User: The target is a pyridoxamine 5'-phosphate oxidase putative domain-containing protein from Archaea.

Target sequence: MSESLTQLQKGKYINLKTYRKSGTEAERLVWFVEENLKFFVSTGPDTFKAKHMRNNPKVQIASSKGRSNPNSAYIDAEARFLSKDELEPIIMLFRKKYRMFKLWSSLRNRKKEESEKQIYIEITPK

Starting binder: QYSWEDFKDEFYAIKDDLKEPGEKISDELKKEFYKVRDEELKEFLAKNPDKKDEIEAEFDKDEIELLYLN

Backbone model:
């Protein structure tokens, strides 16, 4: 297993590079969970990162310990949007890993229209 | 141990997820974001009263308003 994949498995966050239609990169620090060398991120349905990945599923990821720490090397990966029947086990991993995720998801889903609910994206290294 | 750095990292991850430049978000989502922040700050400050000045330095009223105006 590569050093980059090992660092991603052990990491607290990832930096996610997505690409605009113009080809210009965008980069965001995101929460993630890992299962079987697949990395899952969550975002709102109308964020730029969601729009970018719908248009172009090719992304790059690097491990991050937080905003003030250097990233690991970026690796190539591909994004896939999860369907509703795939969500529950992934949501449970997020609730276990991040304190604010549990509160945020509880408040956000209580009275929400479907269009404002979090979406989940599987990122598979190439 | 849940640190002030952990709080900030999680807070800014949620903030970055809320909206992109030029997008509008619902008033309900804005209220929920603000509520999550304030609930977590209250609990964090109760356990870490020595961090009051750092919290007040980090969260400016104008910064919060910019989140909702953009």
């Amino acid at each position: 297993m590569s050093e980059s994949l090992t660092q991603l498995q052990k990491g607290k966050y990832i930096n996610l590079k997505t690409y605009r239609k113009s080809g210009t990169e965008a980069e965001r620090l995101v929460w993630f969970v890992e299962e079987n060398l697949k990395f899952f991120v969550s975002t709102g349905p109308d964020t730029f990162k969601a729009k970018h990945m719908r248009n172009n599923p090719k992304v790059q990821i690097a491990s991050s310990k937080g905003r003030s720490n250097p990233n690991s090397a970026y690796i190539d990966a591909e994004a896939r949007f999860l369907s509703k029947d795939e969500l529950e086990p992934i949501i449970m991993l997020f609730r276990k890993k991040y304190r604010m995720f549990k509160l945020w998801s509880s408040l956000r889903n209580r009275k929400k229209e479907e269009s404002e609910k979090q979406i989940y994206i599987e990122i598979t290294p190439k | 141990q849940y640190s002030w750095e952990d709080f900030k990292d999680e807070f800014y991850a949620i903030k970055d997820d809320l909206k992109e430049p030029g997008e509008k978000i619902s008033d309900e989502l804005k209220k929920e974001f603000y509520k999550v922040r304030d609930e977590e700050l209250k609990e964090f400050l109760a356990k870490n009263p020595d961090k009051k000045d750092e919290i007040e330095a980090e969260f400016d009223k104008d910064e919060i308003e910019l989140l909702y105006l953009n």

Reply: Every structure and outcome here is a computational prediction, with no lab measurement behind it.

User: In the binder's first helix, I14 packs against target W31, M100 and W104. In the following loop, E20 pairs with target R28 and touches T47 and F48, while E23 grazes T47. Is I14Y+E20N+E23Q harmful or helpful?

Reply: Harmful, apparently: the mutant has no reliable predicted pose. Tyrosine may crowd a hydrophobic patch, and asparagine cannot form a salt bridge. The starting binder remains the reference, the best design so far.

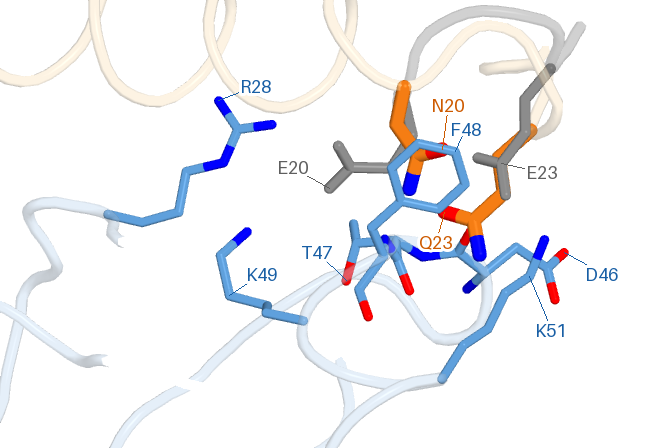
E20N and E23Q on the earlier pose near target R28, T47 and F48, with old side chains gray, new ones orange and target residues blue. The close-ups each come from a single predicted structure, whose polar contacts are dashed; the text follows the consensus of the predictions, so the two can differ.

User: Binder F11 grazes target M100, and E40, in the second helix, contacts R99, M100 and L103. Replacing both along with I14, does F11W+I14M+E40D make the binder less sticky?

Reply: Yes, less sticky in the model, with no dependable placement. All three mutations alter side chains around target M100, so they may spoil the fit there.

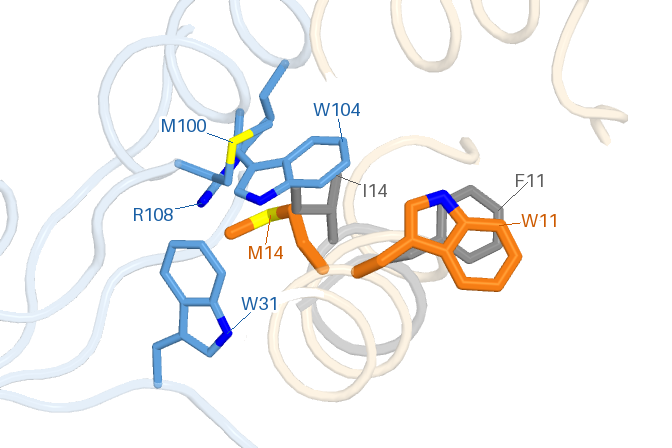
I14M and F11W near target W31, M100 and W104.

User: In the first helix, F7 rests on target M100 and Y12 on R67. Is F7L+Y12D likely to hurt the interaction?

Reply: No, it probably stays about the same, so the reference stands. Binder L7 still covers target M100, while D12 finds no lasting partner. Neither ring seems essential.

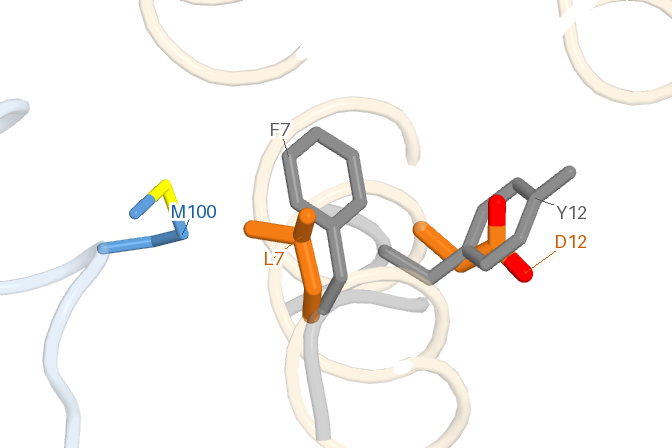
F7L and Y12D with target M100, the old binder overlaid on the new pose.

User: Binder F11 only brushes target M100, and P21, in the loop, lies against F48. Would F11L+P21M be a gain or a loss?

Reply: Neither, by prediction, and it is not kept. Binder L11 is just as peripheral, and M21 settles on target G44 and P45, apparently trading one contact for others.

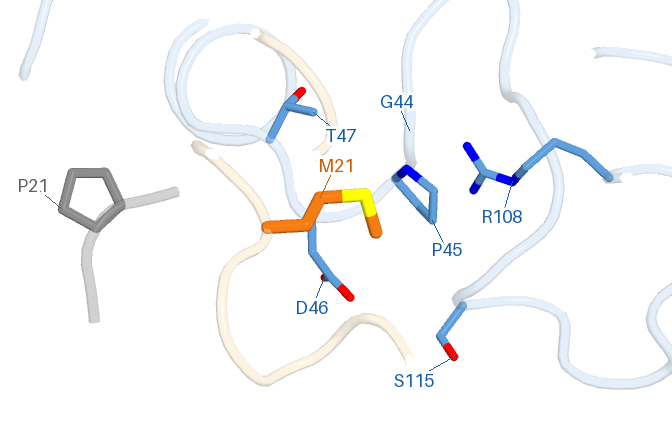
P21M near target G44 and P45, the old binder overlaid on the new pose.

User: In the second helix, E32 touches target L107 and E43 pairs with R99. Is E32D+E43D worth pursuing?

Reply: Yes, it is predicted to bind better and becomes the reference. Binder D32 keeps target L107 and adds a salt bridge to K111, as does nearby binder E28. D43 retains its partner. The shorter acids may sit better against this positively charged target helix.

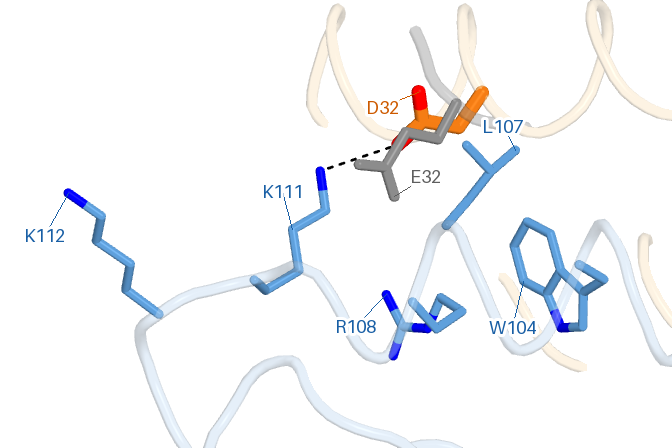
E32D near target W104, L107 and K111.

User: Near the binder's N-terminus, Y2 packs on target R99, and the second helix's K47 puts a like charge beside that arginine. Is Y2W+K47M harmful or helpful?

Reply: Neither, apparently, so the reference holds. Binder W2 also reaches target M100, and M47 removes the repulsion, but D43 loses its salt bridge. The predicted effects may cancel.

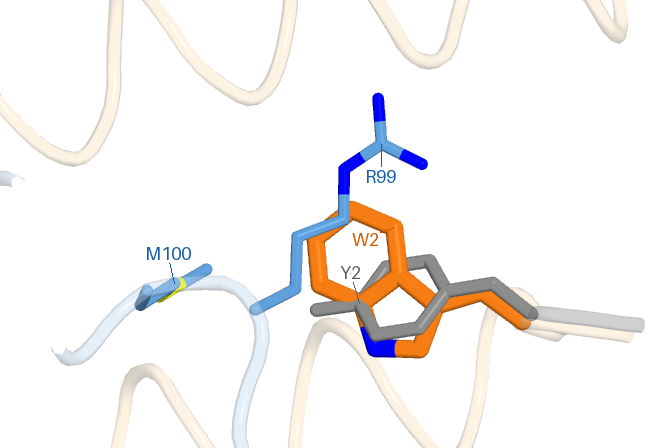
Y2W beside target R99 and M100.

User: In the first helix, E10 touches target W31, Y98 and M100 and hydrogen-bonds to the backbone of R99 and M100. Binder L18 packs on target W104. Does E10A+L18E make the binder less sticky?

Reply: Yes, far less in the prediction, which yields no trustworthy pose. Alanine cannot make those side-chain hydrogen bonds, and glutamate brings charge to a hydrophobic contact. Either could be responsible.

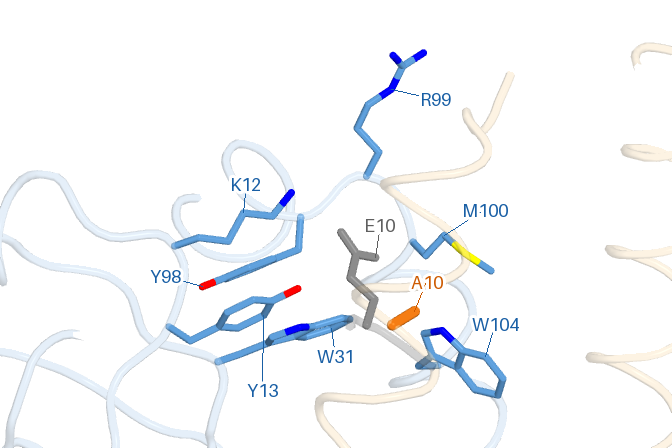
E10A near target W31, Y98, R99 and M100.

User: Binder E20 lies on target T47 and F48, bonding to the F48 backbone, and P21 also touches F48. Is E20D+P21G likely to hurt?

Reply: No, it should help greatly, and it becomes the reference. Binder D20 adds a backbone-to-backbone hydrogen bond with target F48, a bond to the K49 backbone and a salt bridge with K49. G21 makes little contact, but its flexibility may let the shorter acid nestle in. Their contributions cannot be separated.

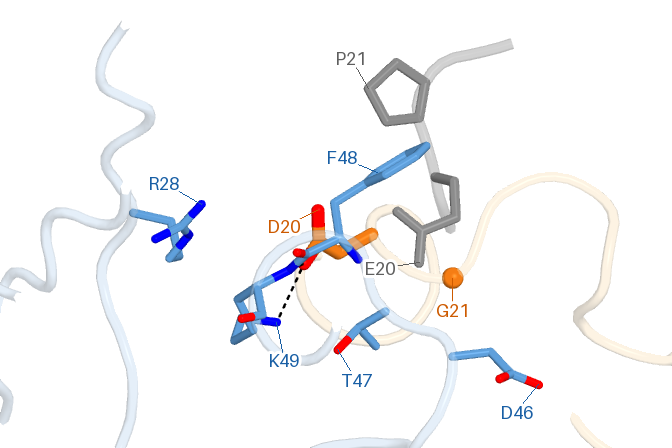
E20D and P21G near target T47, F48 and K49.

User: Binder Y2 touches target R99, Y12 touches R67, and I14 sits against W31, M100 and W104. Would Y2L+Y12F+I14L be a gain or a loss?

Reply: A large predicted loss, leaving the pose uncertain. Every mutant replacing binder I14 has fared worse, suggesting that isoleucine's branched shape matters, though other mutations always accompany the change.

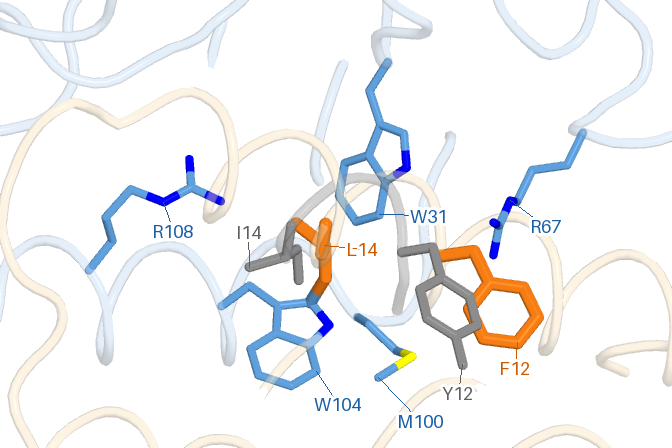
I14L and Y12F near target W31, R67, M100 and W104.

User: In the first helix, A13 touches target W31, while the loop's D20 grips F48 and K49. Is A13D+D20A worth pursuing?

Reply: No, it is predicted to bind far worse, and the pose shifts. Binder D13 hydrogen-bonds to target Y13 and W31, but A20 holds nothing steadily. Losing that anchor probably outweighs the new bonds.

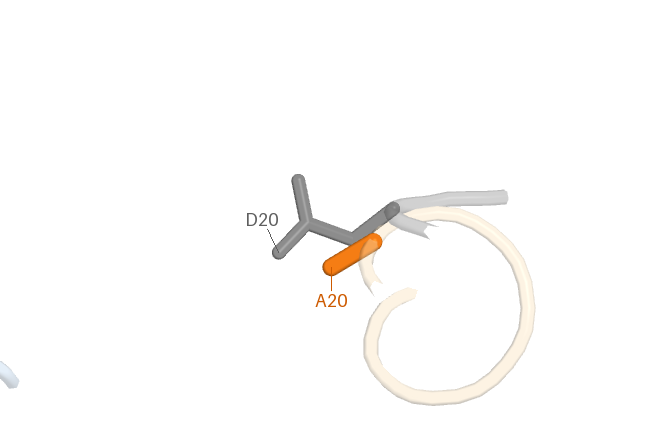
D20A, the old binder overlaid on the new pose, with no target residues drawn.

User: Binder A13 contacts only target W31, and D43 pairs with R99. Is A13I+D43E harmful or helpful?

Reply: Harmful, according to the model. Binder I13 spreads over target Y13, L29, V30 and W31, and E43 keeps the salt bridge. Elsewhere, binder F7 leaves target M100 and V36 leaves L103, but the contacts do not clearly explain the decline.

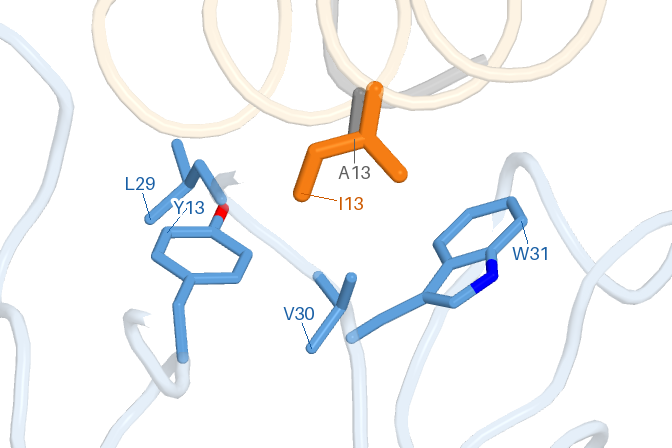
A13I against target Y13, L29, V30 and W31.

User: Binder E10 bonds to the backbone of target R99 and M100, F11 packs on M100, and the second helix's E28 pairs with K111. Does E10Q+F11V+E28Q make the binder less sticky?

Reply: Yes, the computed binding is weaker. Binder Q10 preserves those hydrogen bonds, but V11 hardly reaches target M100 and Q28 loses the salt bridge. Reduced packing and negative charge may both contribute.

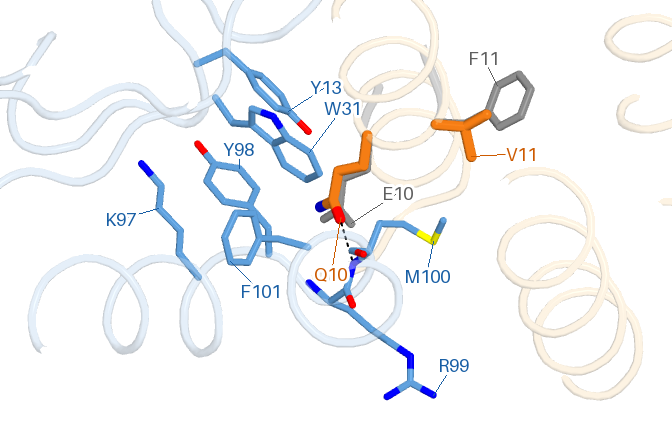
E10Q and F11V near target Y98, R99 and M100.

User: Binder F11 and E40 both touch target M100, and A13 touches W31. Is F11M+A13I+E40G likely to hurt?

Reply: No, it should help, making this the new reference. Binder M11 stays on target M100, I13 covers Y13, L29, V30 and W31, and G40 makes little contact. Binder E5 and D9 gain salt bridges to target R67. Since A13I also appears in a weaker mutant, any benefit seems to depend on its company, perhaps a flexible methionine and glycine making room.

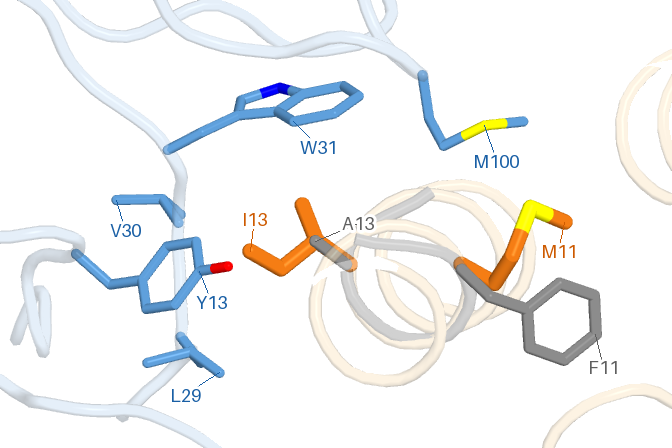
A13I and F11M near target Y13, L29, V30, W31 and M100.

User: Binder D43 pairs with target R99, while I64, in the fourth helix, has no lasting target contact. Would D43E+I64E be a gain or a loss?

Reply: Neither one in the model, so the reference stays. Binder E43 only skims target R99, and E64 finds no partner. That salt bridge appears dispensable.

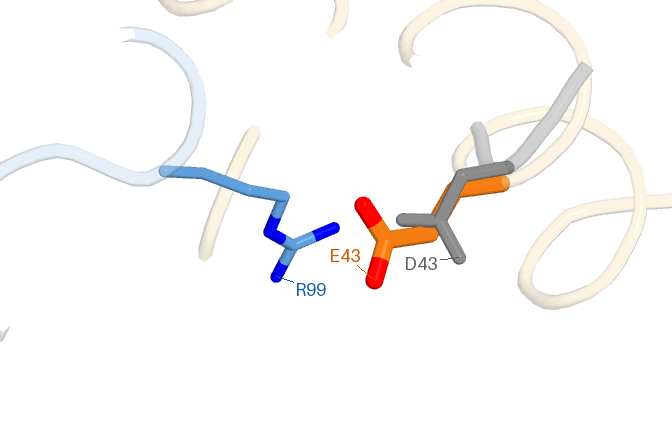
D43E beside target R99.

User: In the second helix, F33 grazes target W104 and K47 sits near R99. Is F33Y+K47E worth pursuing?

Reply: No, predicted binding is far worse, with no convincing pose. The contacts do not explain it, since an acid should suit target R99. Possibly the added hydroxyl disturbs the binder's own packing.

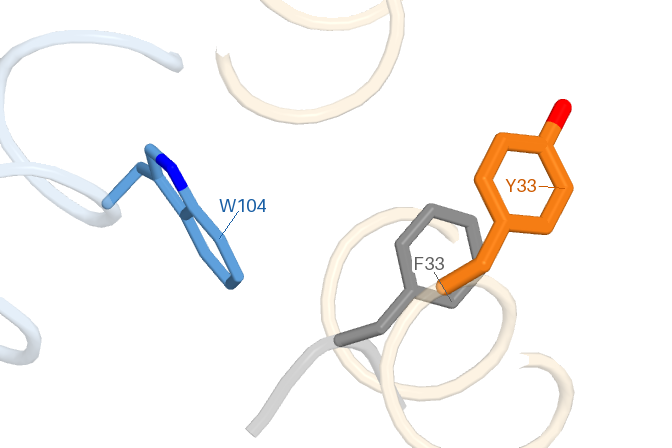
F33Y on the earlier pose, beside target W104.

User: The second helix's E39 brushes target L103, and the third helix's F59 has no steady target contact. Is E39K+F59V harmful or helpful?

Reply: Neither, apparently, and it is not carried forward. In the model, binder K39 leans on target L103 and D32 gains a salt bridge to R108, perhaps offset by D16 losing its bridge to R28.

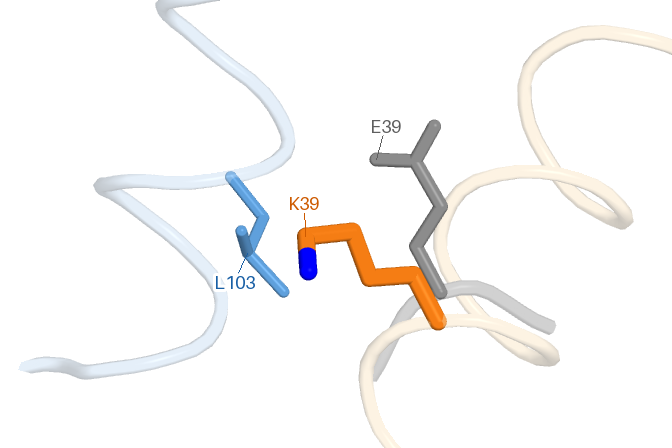
E39K beside target L103.

User: Binder D20 now pairs with target R28 and K49 and bonds to the backbone of F48 and K49, while G21 skims that loop. Does D20K+G21N make the binder less sticky?

Reply: Yes, much less, by prediction. Neither new residue keeps a stable contact. Lysine is probably repelled by target R28 and K49, and asparagine may restrict the binder's loop.

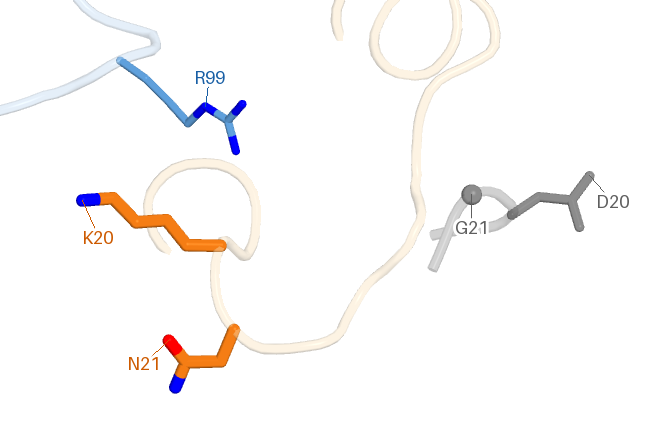
D20K and G21N, the old binder overlaid on the new pose, with target R99 drawn.

User: Which design is best overall, and what does this target want?

Reply: The best carries F11M+A13I+E20D+P21G+E32D+E40G+E43D, with a confidently modelled interface and far better predicted binding than the start.

Final binder: QYSWEDFKDEMYIIKDDLKDGGEKISDELKKDFYKVRDEGLKDFLAKNPDKKDEIEAEFDKDEIELLYLN

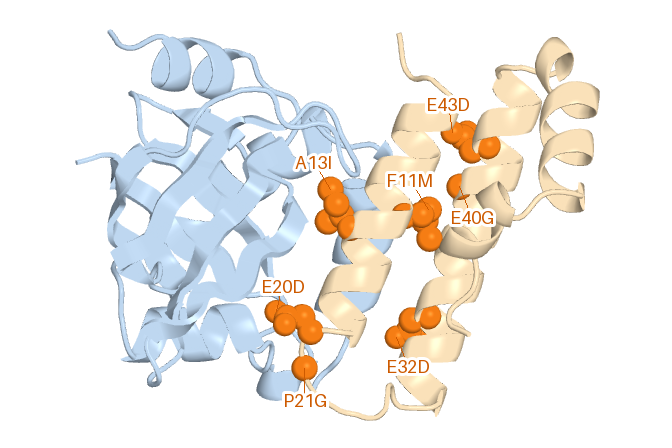
The final complex, target pale blue and binder pale orange, with side chains that differ from the start as orange spheres.

The predictions favor a hydrophobic center: binder I14 and L18 against target W104, I13 and I14 against W31, and a sizeable nonpolar residue at binder position 11 against M100. Binder E10 fastens onto the backbone of target R99 and M100.

Around that center, they favor acids facing the target's positive charges. The strongest case is binder D20, followed by glycine, engaging target R28 and K49. Binder E28 and D32 meet target K111, and E5 and D9 meet R67. Binder positions 7, 12 and 43 seem more forgiving.

They disfavor replacing binder I14, removing or reversing the charge at 20, and the pairs E10A+L18E and F33Y+K47E. Because every mutant combines mutations, each single-position preference remains an inference.